The target is a PrcB C-terminal domain-containing protein from Flavobacteriaceae, or possibly one domain of it: MKQLLFLSVLLFMACKGGQSNSNDTIQNVPFEEVVSGSQSKIETPQRKIIANQNELESLFKKINSTRSPEISIPKVDFEKHQLAFINMGQTSTGGYTVSVERIEKTDSNVVVHIGGTSPNPGDNVTMALTTPFTLVQFAKQELPIVFEPKVER

The starting binder is a nanobody: EVQLVESGGGLVQPGGSLRLSCAASGFTVSDYYIGWFRQAPGQEREFVAWINGKDGKTYYSDSAKGRFTISRDNAKNTVYLQMNSLKPEDTGVYFCAKLDMNRRSVSNINSWGQGTQVTVSS

Predicted starting complex, target first:
């Protein structure tokens, strides 16, 4: 879709060398955090692309299974957008978060870079079971999507 | 039922070649991305190559570029990985997998076959 939108710039400026993103093999993909939290109620680690409304509704049924009030299910145009769901799985203490740091398009893959926080040494943490998660939305990608860092098993 | 069956692995000396096959049944390879992955002992499964089954475009990891070629034969519903100039670092179990054109994530792959062993010994 990028090149179609560039039709409006027929007056291509002489600074094309200054725009590294169009000449690079690596680009950042804009994304928006839809929701994150400490309780997905999904105890297994998961990294998934959500690609239709039924999948999104099934995910929210699980996330909302013990919530009052429920988190509203977003309306998504899946012809143009997709979501990434990242679930840490069950942790034995609080103090953990998971997030998406960036989404990077390379020659062969789109890479979702996962970040987050863990308790520091010496932190007081609750001894509560949590299931930290994040859900982000971004434009539908042509290349296959991988998540980094890879999950050790 | 959907199946992917890997074959063609073996023992080979460094510098040698192997051709792996991924025979698909229960679906048409031209409707999917098909990929090759490998796993060395004690390591995570890593990406080797993709083919877009619809348009035939191919994509390679840095370690595979220039040495490996992914291809397809739609009449046989089969994807191949030609591996040349093999190195000891290429040793591992090789798996193929399919990705839905709409859900192109390795993490959405919920089943893996037995794979085929490739051993490159000096």
């Amino acid at each position: 879709m990028k090149q179609l939108l560039f039709l409006s710039v027929l007056l291509f400026m002489a600074c094309k060398g200054g725009q590294s993103n169009s000449n690079d093999t690596i680009q950042n993909v804009p994304f928006e955090e839809v929701v994150s939290g400490s309780q997905s109620k999904i105890e297994t680690p998961q990294r998934k692309i959500i690609a239709n409304q039924n999948e999104l509704e099934s995910l929210f049924k699980k996330i909302n299974s013990t919530r009052s009030p429920e988190i509203s299910i977003p309306k998504v145009d899946f012809e143009k957008h997709q979501l990434a769901f990242i679930n840490m799985g069950q942790t034995s203490t609080g103090g953990y978060t998971v997030s998406v740091e960036r989404i990077e398009k390379t020659d062969s893959n789109v890479v979702v870079h996962i970040g987050g926080t863990s308790p520091n040494p010496g932190d007081n943490v609750t001894m509560a079971l949590t299931t930290p998660f994040t859900l982000v939305q971004f434009a539908k990608q042509e290349l296959p999507i991988v998540f980094e860092p890879k999950v050790e098993r | 039922e959907v199946q992917l069956v890997e074959s063609g692995g073996g023992l080979v000396q460094p510098g040698g070649s192997l051709r792996l096959s991924c025979a698909a049944s229960g679906f048409t390879v031209s409707d999917y991305y098909i990929g090759w992955f490998r796993q060395a002992p004690g390591q995570e499964r890593e990406f080797v190559a993709w083919i877009n089954g619809k348009d035939g475009k191919t994509y390679y990891s840095d370690s595979a570029k220039g040495r490996f070629t992914i291809s397809r034969d739609n009449a046989k519903n089969t994807v191949y990985l030609q591996m040349n100039s093999l190195k000891p670092e290429d040793t591992g179990v090789y798996f193929c997998a399919k990705l839905d054109m709409n859900r192109r994530s390795v993490s959405n792959i919920n089943s893996w076959g037995q794979g085929t062993q490739v051993t490159v010994s000096s």

The site on the target centres on two strand segments, Arg47 to Ile49 and Ile145 to Phe147. Around them lie the Gln141 to Pro144 loop, the Asp107 to Asn109 loop and a helix bearing Glu55. Numbering is sequential along each chain and follows no antibody scheme. All structures and binding outcomes here come from a structure prediction model, with nothing measured experimentally. Each trial makes one change to the incumbent, the best design so far. That is initially the starting nanobody, which the model cannot place on the target with confidence.

Trial 1 makes Y33F in CDR1, and predicted affinity rises sharply. The complex now takes on a defined arrangement, with the binder's Phe33 resting against target Pro144. The change removes only a hydroxyl, so a wholly nonpolar ring seems to suit the proline's surroundings, although the uncertain starting structure cannot show what the tyrosine does. Phe33 is carried forward.

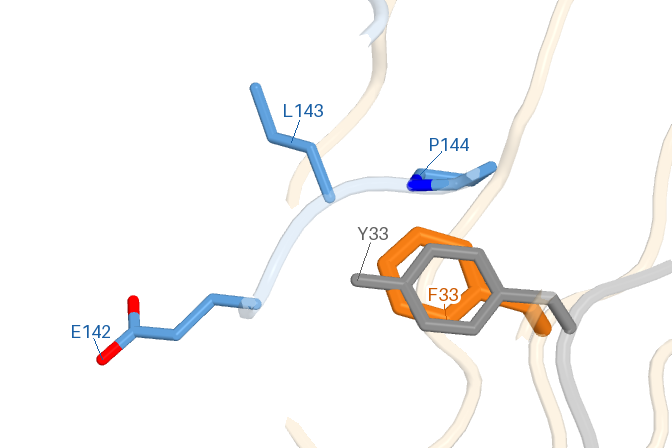
Y33F, with the old side chain in gray, the new one in orange, and target Glu142, Leu143 and Pro144 in blue. Here and below, any dashes link polar atoms that lie close in one sampled model; the text goes by what most predictions agree on, which may be fewer bonds.

Trial 2, S105R in CDR3, is strongly disfavored by the calculation. The incumbent's Ser105 lies against target Ile49, whereas the arginine variant has no reliable placement. A long, charged side chain is probably hard to accommodate beside this hydrophobic residue.

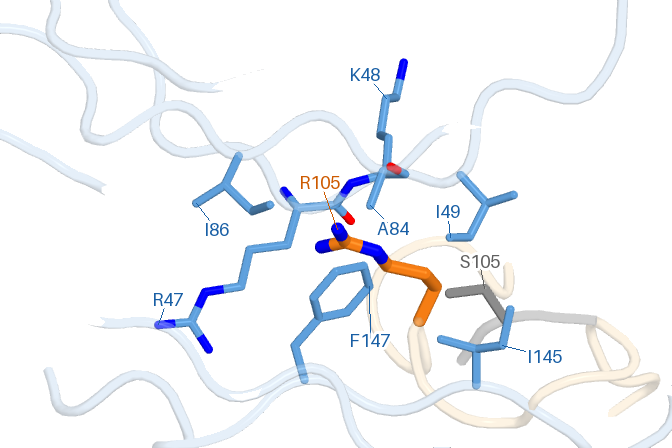
S105R laid onto the earlier design's pose, near target Arg47, Ile49, Ile145 and Phe147.

With N108L in CDR3, trial 3 sends computed binding far down. The binder's Asn108 forms a hydrogen bond to the backbone of target Ile49. A leucine side chain cannot supply that bond and apparently offers too little in exchange, as the model no longer settles on a complex.

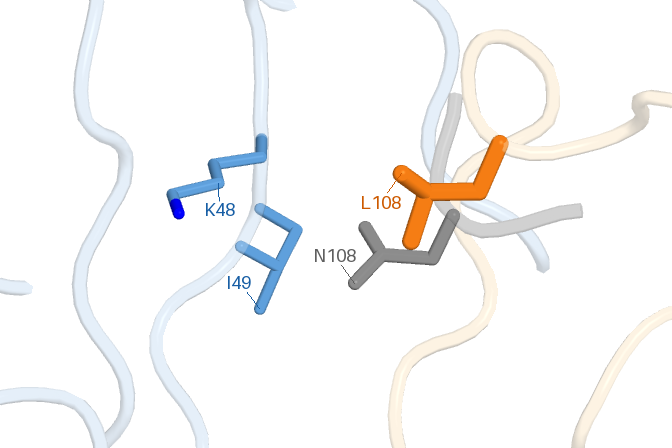
N108L beside target Lys48 and Ile49.

Trial 4 introduces R103L in CDR3, and predicted affinity decreases. The binder's Arg103 touches target Ile49 and forms a salt bridge with target Glu55. Leucine is suited to nonpolar contact but has nothing to offer a carboxylate, which may explain the loss. The variant's own contacts are too uncertain to read.

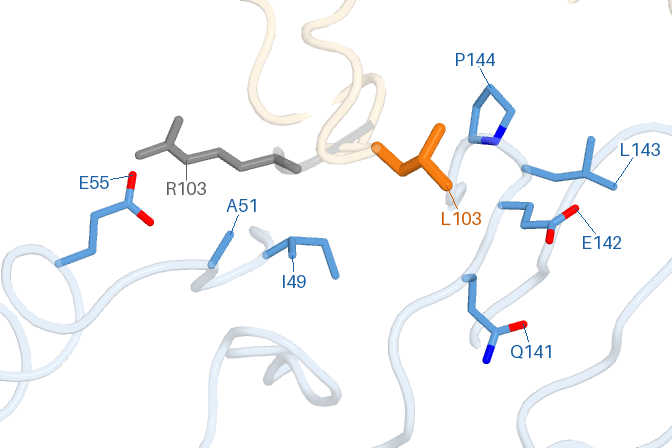
R103L with target Ile49, Ala51, Glu55 and the Gln141 to Pro144 loop.

In trial 5, N108K, predicted affinity falls steeply. The asparagine that bonds to the target's Ile49 backbone is gone, and no dependable binding mode emerges. Lysine would also bring a positive charge close to target Arg47 and Lys48, a plausible further cost.

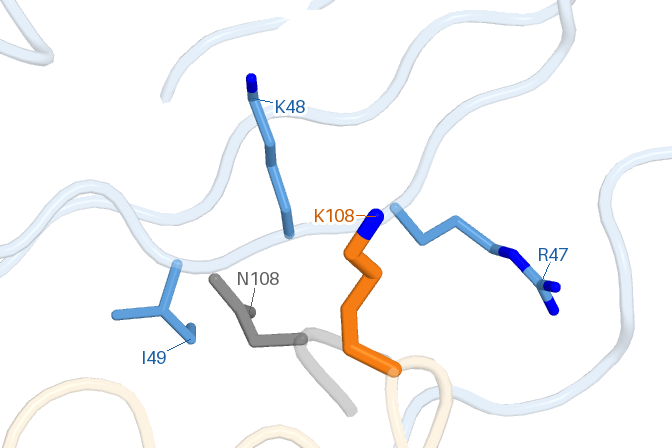
N108K beside target Arg47, Lys48 and Ile49.

Trial 6 makes L99V in CDR3, and computed binding goes down by a wide margin. Like Phe33, the binder's Leu99 presses against target Pro144. Valine is also hydrophobic, but it is shorter and branches nearer the backbone, so it may fail to reach the proline. The model is unsure where this variant sits.

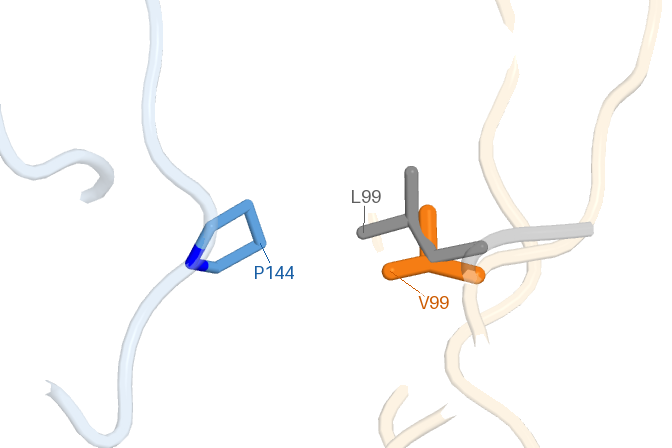
L99V laid onto the earlier design's pose, with target Pro144.

Trial 7, R103H, is favored by the calculation. Histidine keeps the contact with target Ile49, adds packing against target Ala51 and Glu55, and replaces the salt bridge to Glu55 with a hydrogen bond. Elsewhere, binder Ser107 stops packing against target Arg47. The compact ring appears to fit this corner more closely than arginine while retaining a polar link that leucine cannot make. His103 joins Phe33 in the incumbent.

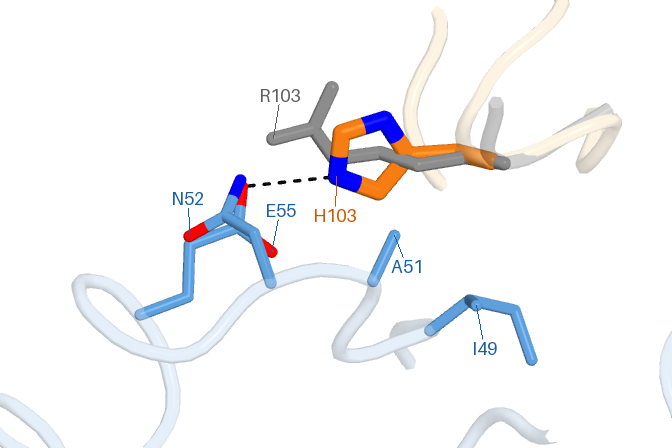
R103H among target Ile49, Ala51, Asn52 and Glu55.

With F33V in trial 8, predicted affinity decreases greatly. The binder loses the aromatic ring that meets target Pro144, and its position becomes uncertain. Since both tyrosine and valine trail phenylalanine, this spot seems to need a broad nonpolar face without a polar tip.

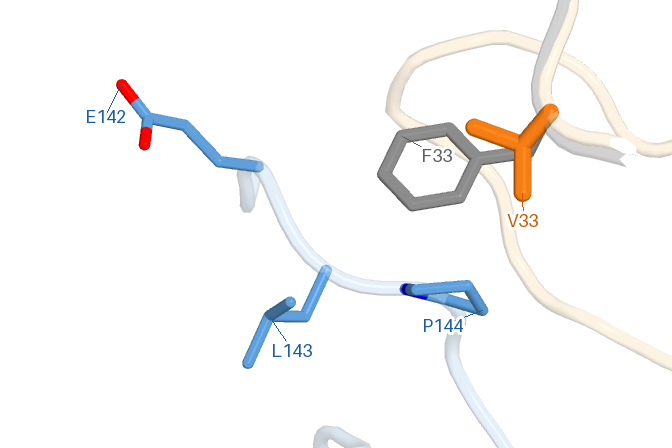
F33V laid onto the earlier design's pose, near target Glu142, Leu143 and Pro144.

Trial 9 places Y59H in CDR2, and computed binding goes down markedly. Histidine preserves the tyrosine's contacts with target Ser108 and Leu143 and adds a hydrogen bond to the backbone of target Asp107. The backbone of binder Tyr60 also bonds to target Ser108, and binder Ser107 regains its packing against target Arg47. These gains do not explain the result, and they show that added contacts need not mean a better design.

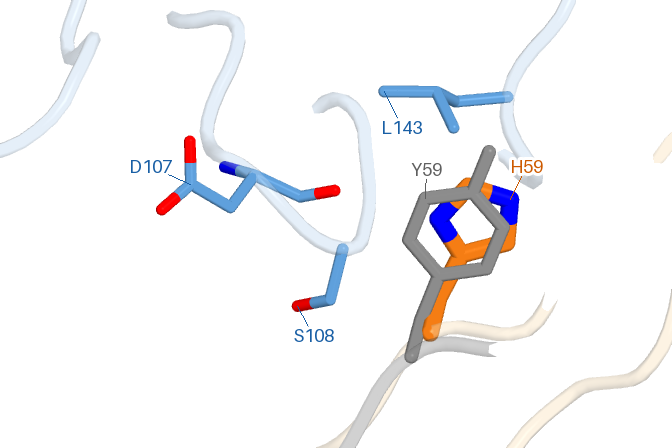
Y59H beside target Asp107, Ser108 and Leu143.

Trial 10, R104E in CDR3, is heavily disfavored by the calculation. The incumbent's Arg104 lies along target Glu142 and hydrogen bonds to its backbone, while its own main chain pairs with that of target Ile145. With glutamate, the model finds no convincing complex. Placing a negative charge near Glu142 could be part of the reason.

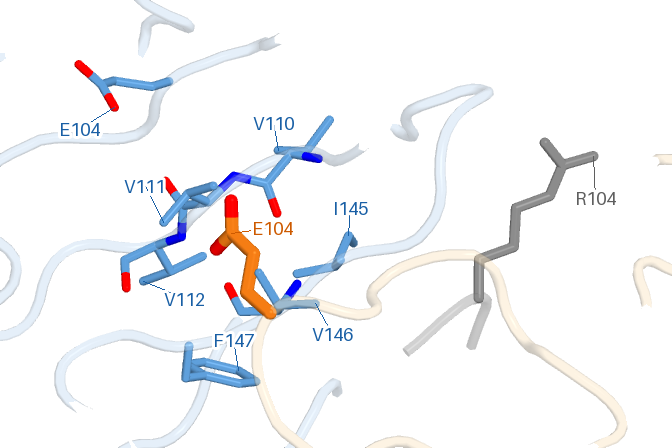
R104E laid onto the earlier design's pose, with target Glu104, Val110 to Val112 and Ile145 to Phe147.

In trial 11, R104S, predicted affinity falls a long way. Serine is neutral, yet this variant also lacks a trustworthy placement, so charge repulsion cannot be the whole story at this position. It is probably too short to reproduce the arginine's contacts with target Glu142.

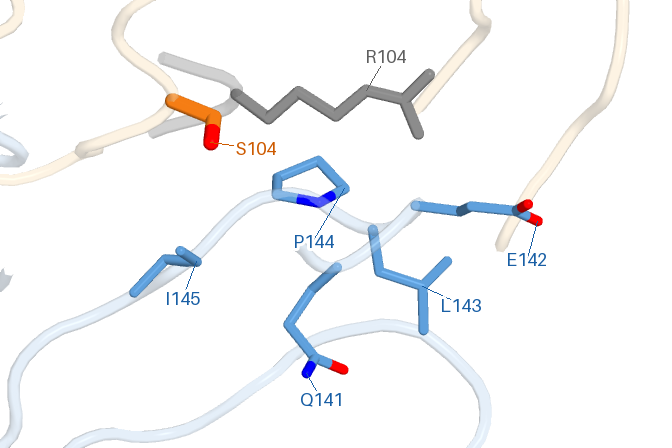
R104S with the target stretch from Gln141 to Ile145.

Trial 12 tries R104T, and computed binding goes sharply down. The binding mode is again unresolved. Glutamate, serine and threonine all have the main-chain atoms needed to pair with target Ile145, so their shared decline points to the arginine side chain, with its long reach and hydrogen-bond donors.

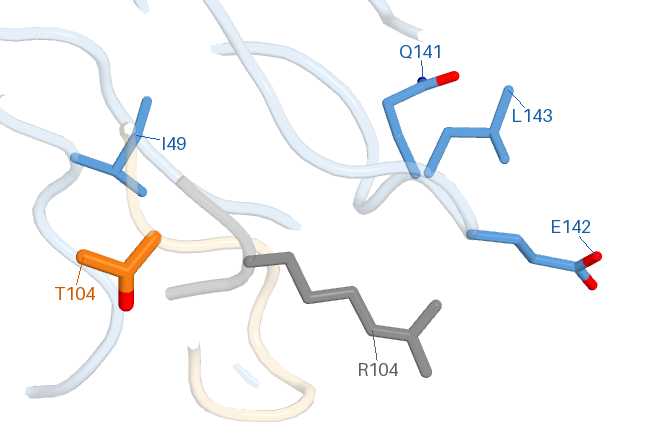
R104T near target Ile49, Gln141, Glu142 and Leu143.

For N108Y, in trial 13, predicted affinity decreases. Tyrosine keeps a hydrogen bond to the backbone of target Ile49 and also leans on that residue, but neighbouring binder Ser107 loses contact with target Phe147. The bulky ring may be accommodated at the expense of the loop beside it.

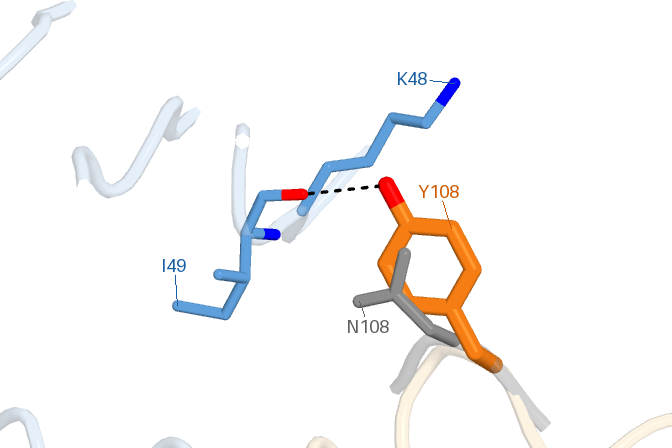
N108Y beside target Lys48 and Ile49.

Trial 14 brings in S105W, which the calculation strongly disfavors. In the current incumbent, Ser105 touches target Ile49 and hydrogen bonds to the backbone of target Ile145. The tryptophan variant cannot be positioned with any certainty. Together with the arginine result, this suggests a space too tight for large side chains.

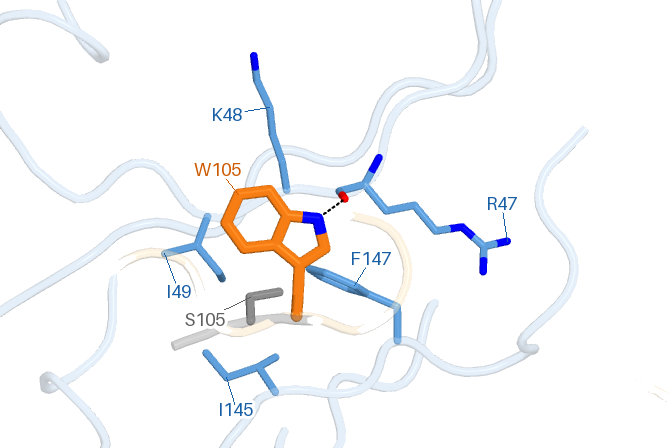
S105W among target Arg47, Lys48, Ile49, Ile145 and Phe147.

Trial 15 makes V106Y in CDR3, and predicted affinity falls substantially. Both residues pair backbone to backbone with target Ile145 and sit against target Val146. Tyrosine adds a hydrogen bond to target Asn109, and binder Arg104 gains one to the backbone of target Gln141. The contacts leave the fall unexplained, though the compact, beta-branched valine may better support this strand-like pairing.

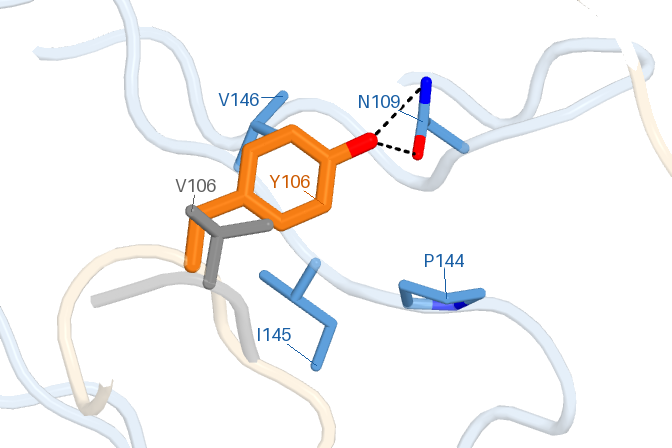
V106Y with target Asn109, Pro144, Ile145 and Val146.

With S107R in CDR3, computed binding goes down in trial 16. The binder's serine hydrogen bonds to the backbone of target Arg47 and touches target Phe147. Arginine stretches across the target's Arg47, Phe147 and Glu152, forming a salt bridge with Glu152 and a hydrogen bond to the Lys150 backbone. However, it gives up the bond to Arg47 and puts its positive charge near that residue's own, costs that seem to outweigh the gains.

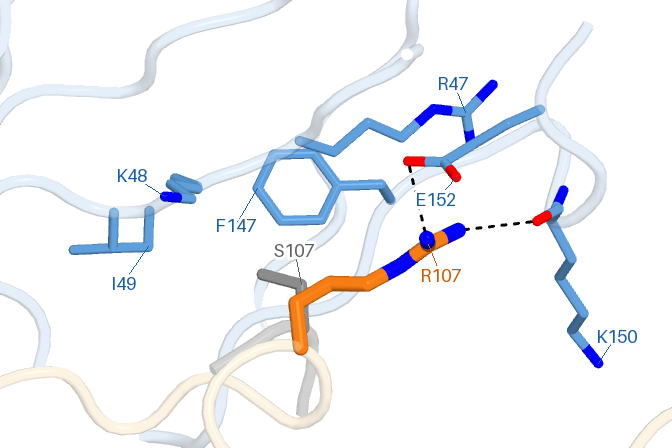
S107R near target Arg47, Phe147, Lys150 and Glu152.

Trial 17 introduces N108M, and predicted affinity increases greatly. Methionine trades the hydrogen bond to the target's Ile49 backbone for packing against both Lys48 and Ile49, and binder Ser107 once more rests on target Arg47. Hydrophobicity alone cannot account for this, given how leucine fares in an earlier incumbent. A slender, flexible, uncharged chain plausibly follows the strand surface better than branched leucine, charged lysine or bulky tyrosine. Met108 is kept.

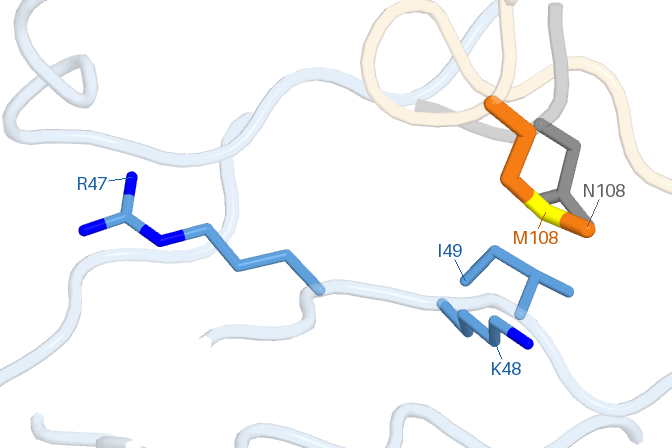
N108M beside target Arg47, Lys48 and Ile49.

Trial 18, S105D, sends computed binding steeply down. Aspartate retains the serine's contact with target Ile49 and adds a hydrogen bond to its backbone, while binder Val106 gains packing against target Ile145. But the binder's His103, Ser107 and Met108 lose their packing against target Ile49, Arg47 and Lys48, respectively. Fitting a carboxylate here appears to disturb much of the loop, consistent with a position that prefers a small, neutral residue.

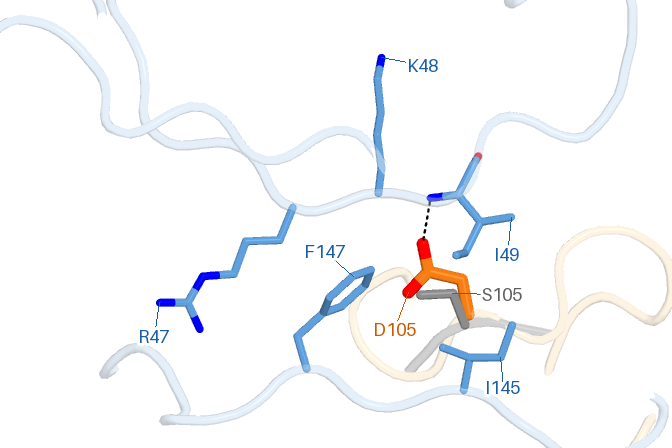
S105D among target Arg47, Lys48, Ile49, Ile145 and Phe147.

The best design of the series carries Y33F, R103H and N108M. Its interface is modelled with confidence, and its predicted affinity is far above that of the start.

Its sequence is: EVQLVESGGGLVQPGGSLRLSCAASGFTVSDYFIGWFRQAPGQEREFVAWINGKDGKTYYSDSAKGRFTISRDNAKNTVYLQMNSLKPEDTGVYFCAKLDMNHRSVSMINSWGQGTQVTVSS

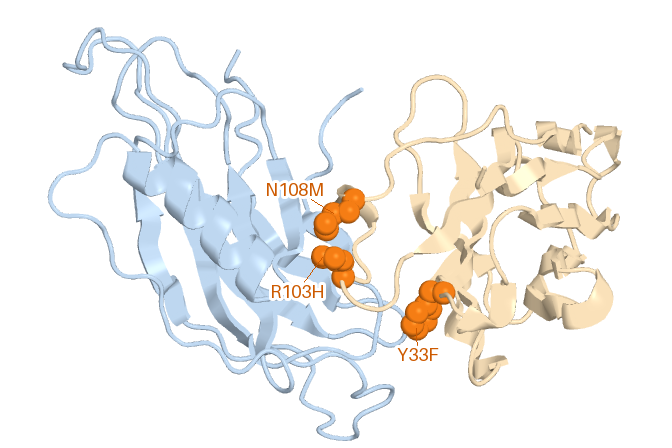
The whole final complex, with the target in pale blue, the binder in pale orange and the side chains from Y33F, R103H and N108M as orange spheres.

Against this target, the predictions favor a binder whose CDR3 runs closely along the strands containing Ile49 and Ile145. At binder position 103 they prefer histidine, which can both pack and hydrogen bond to target Glu55. They favor arginine at 104 to engage target Glu142, and a compact valine at 106, with both backbones pairing to target Ile145. Positions 105 and 107 do best with small, neutral serines, and position 108 with a flexible, nonpolar methionine over target Lys48 and Ile49. Beyond this stretch, target Pro144 is best served by the binder's Phe33 and Leu99, and target Ser108 and Leu143 by the binder's Tyr59. The binder's Glu44, Phe47, Trp50 and Lys65 also touch the target in the model, but no trial tests them.

The calculation disfavors shrinking the side chains that meet target Pro144, exchanging binder Tyr59 for histidine, replacing binder Arg104, and adding bulk or charge at binder positions 105 to 107. Extra hydrogen bonds or salt bridges are no guarantee of higher predicted affinity, so each change is best judged together with what it does to its neighbours.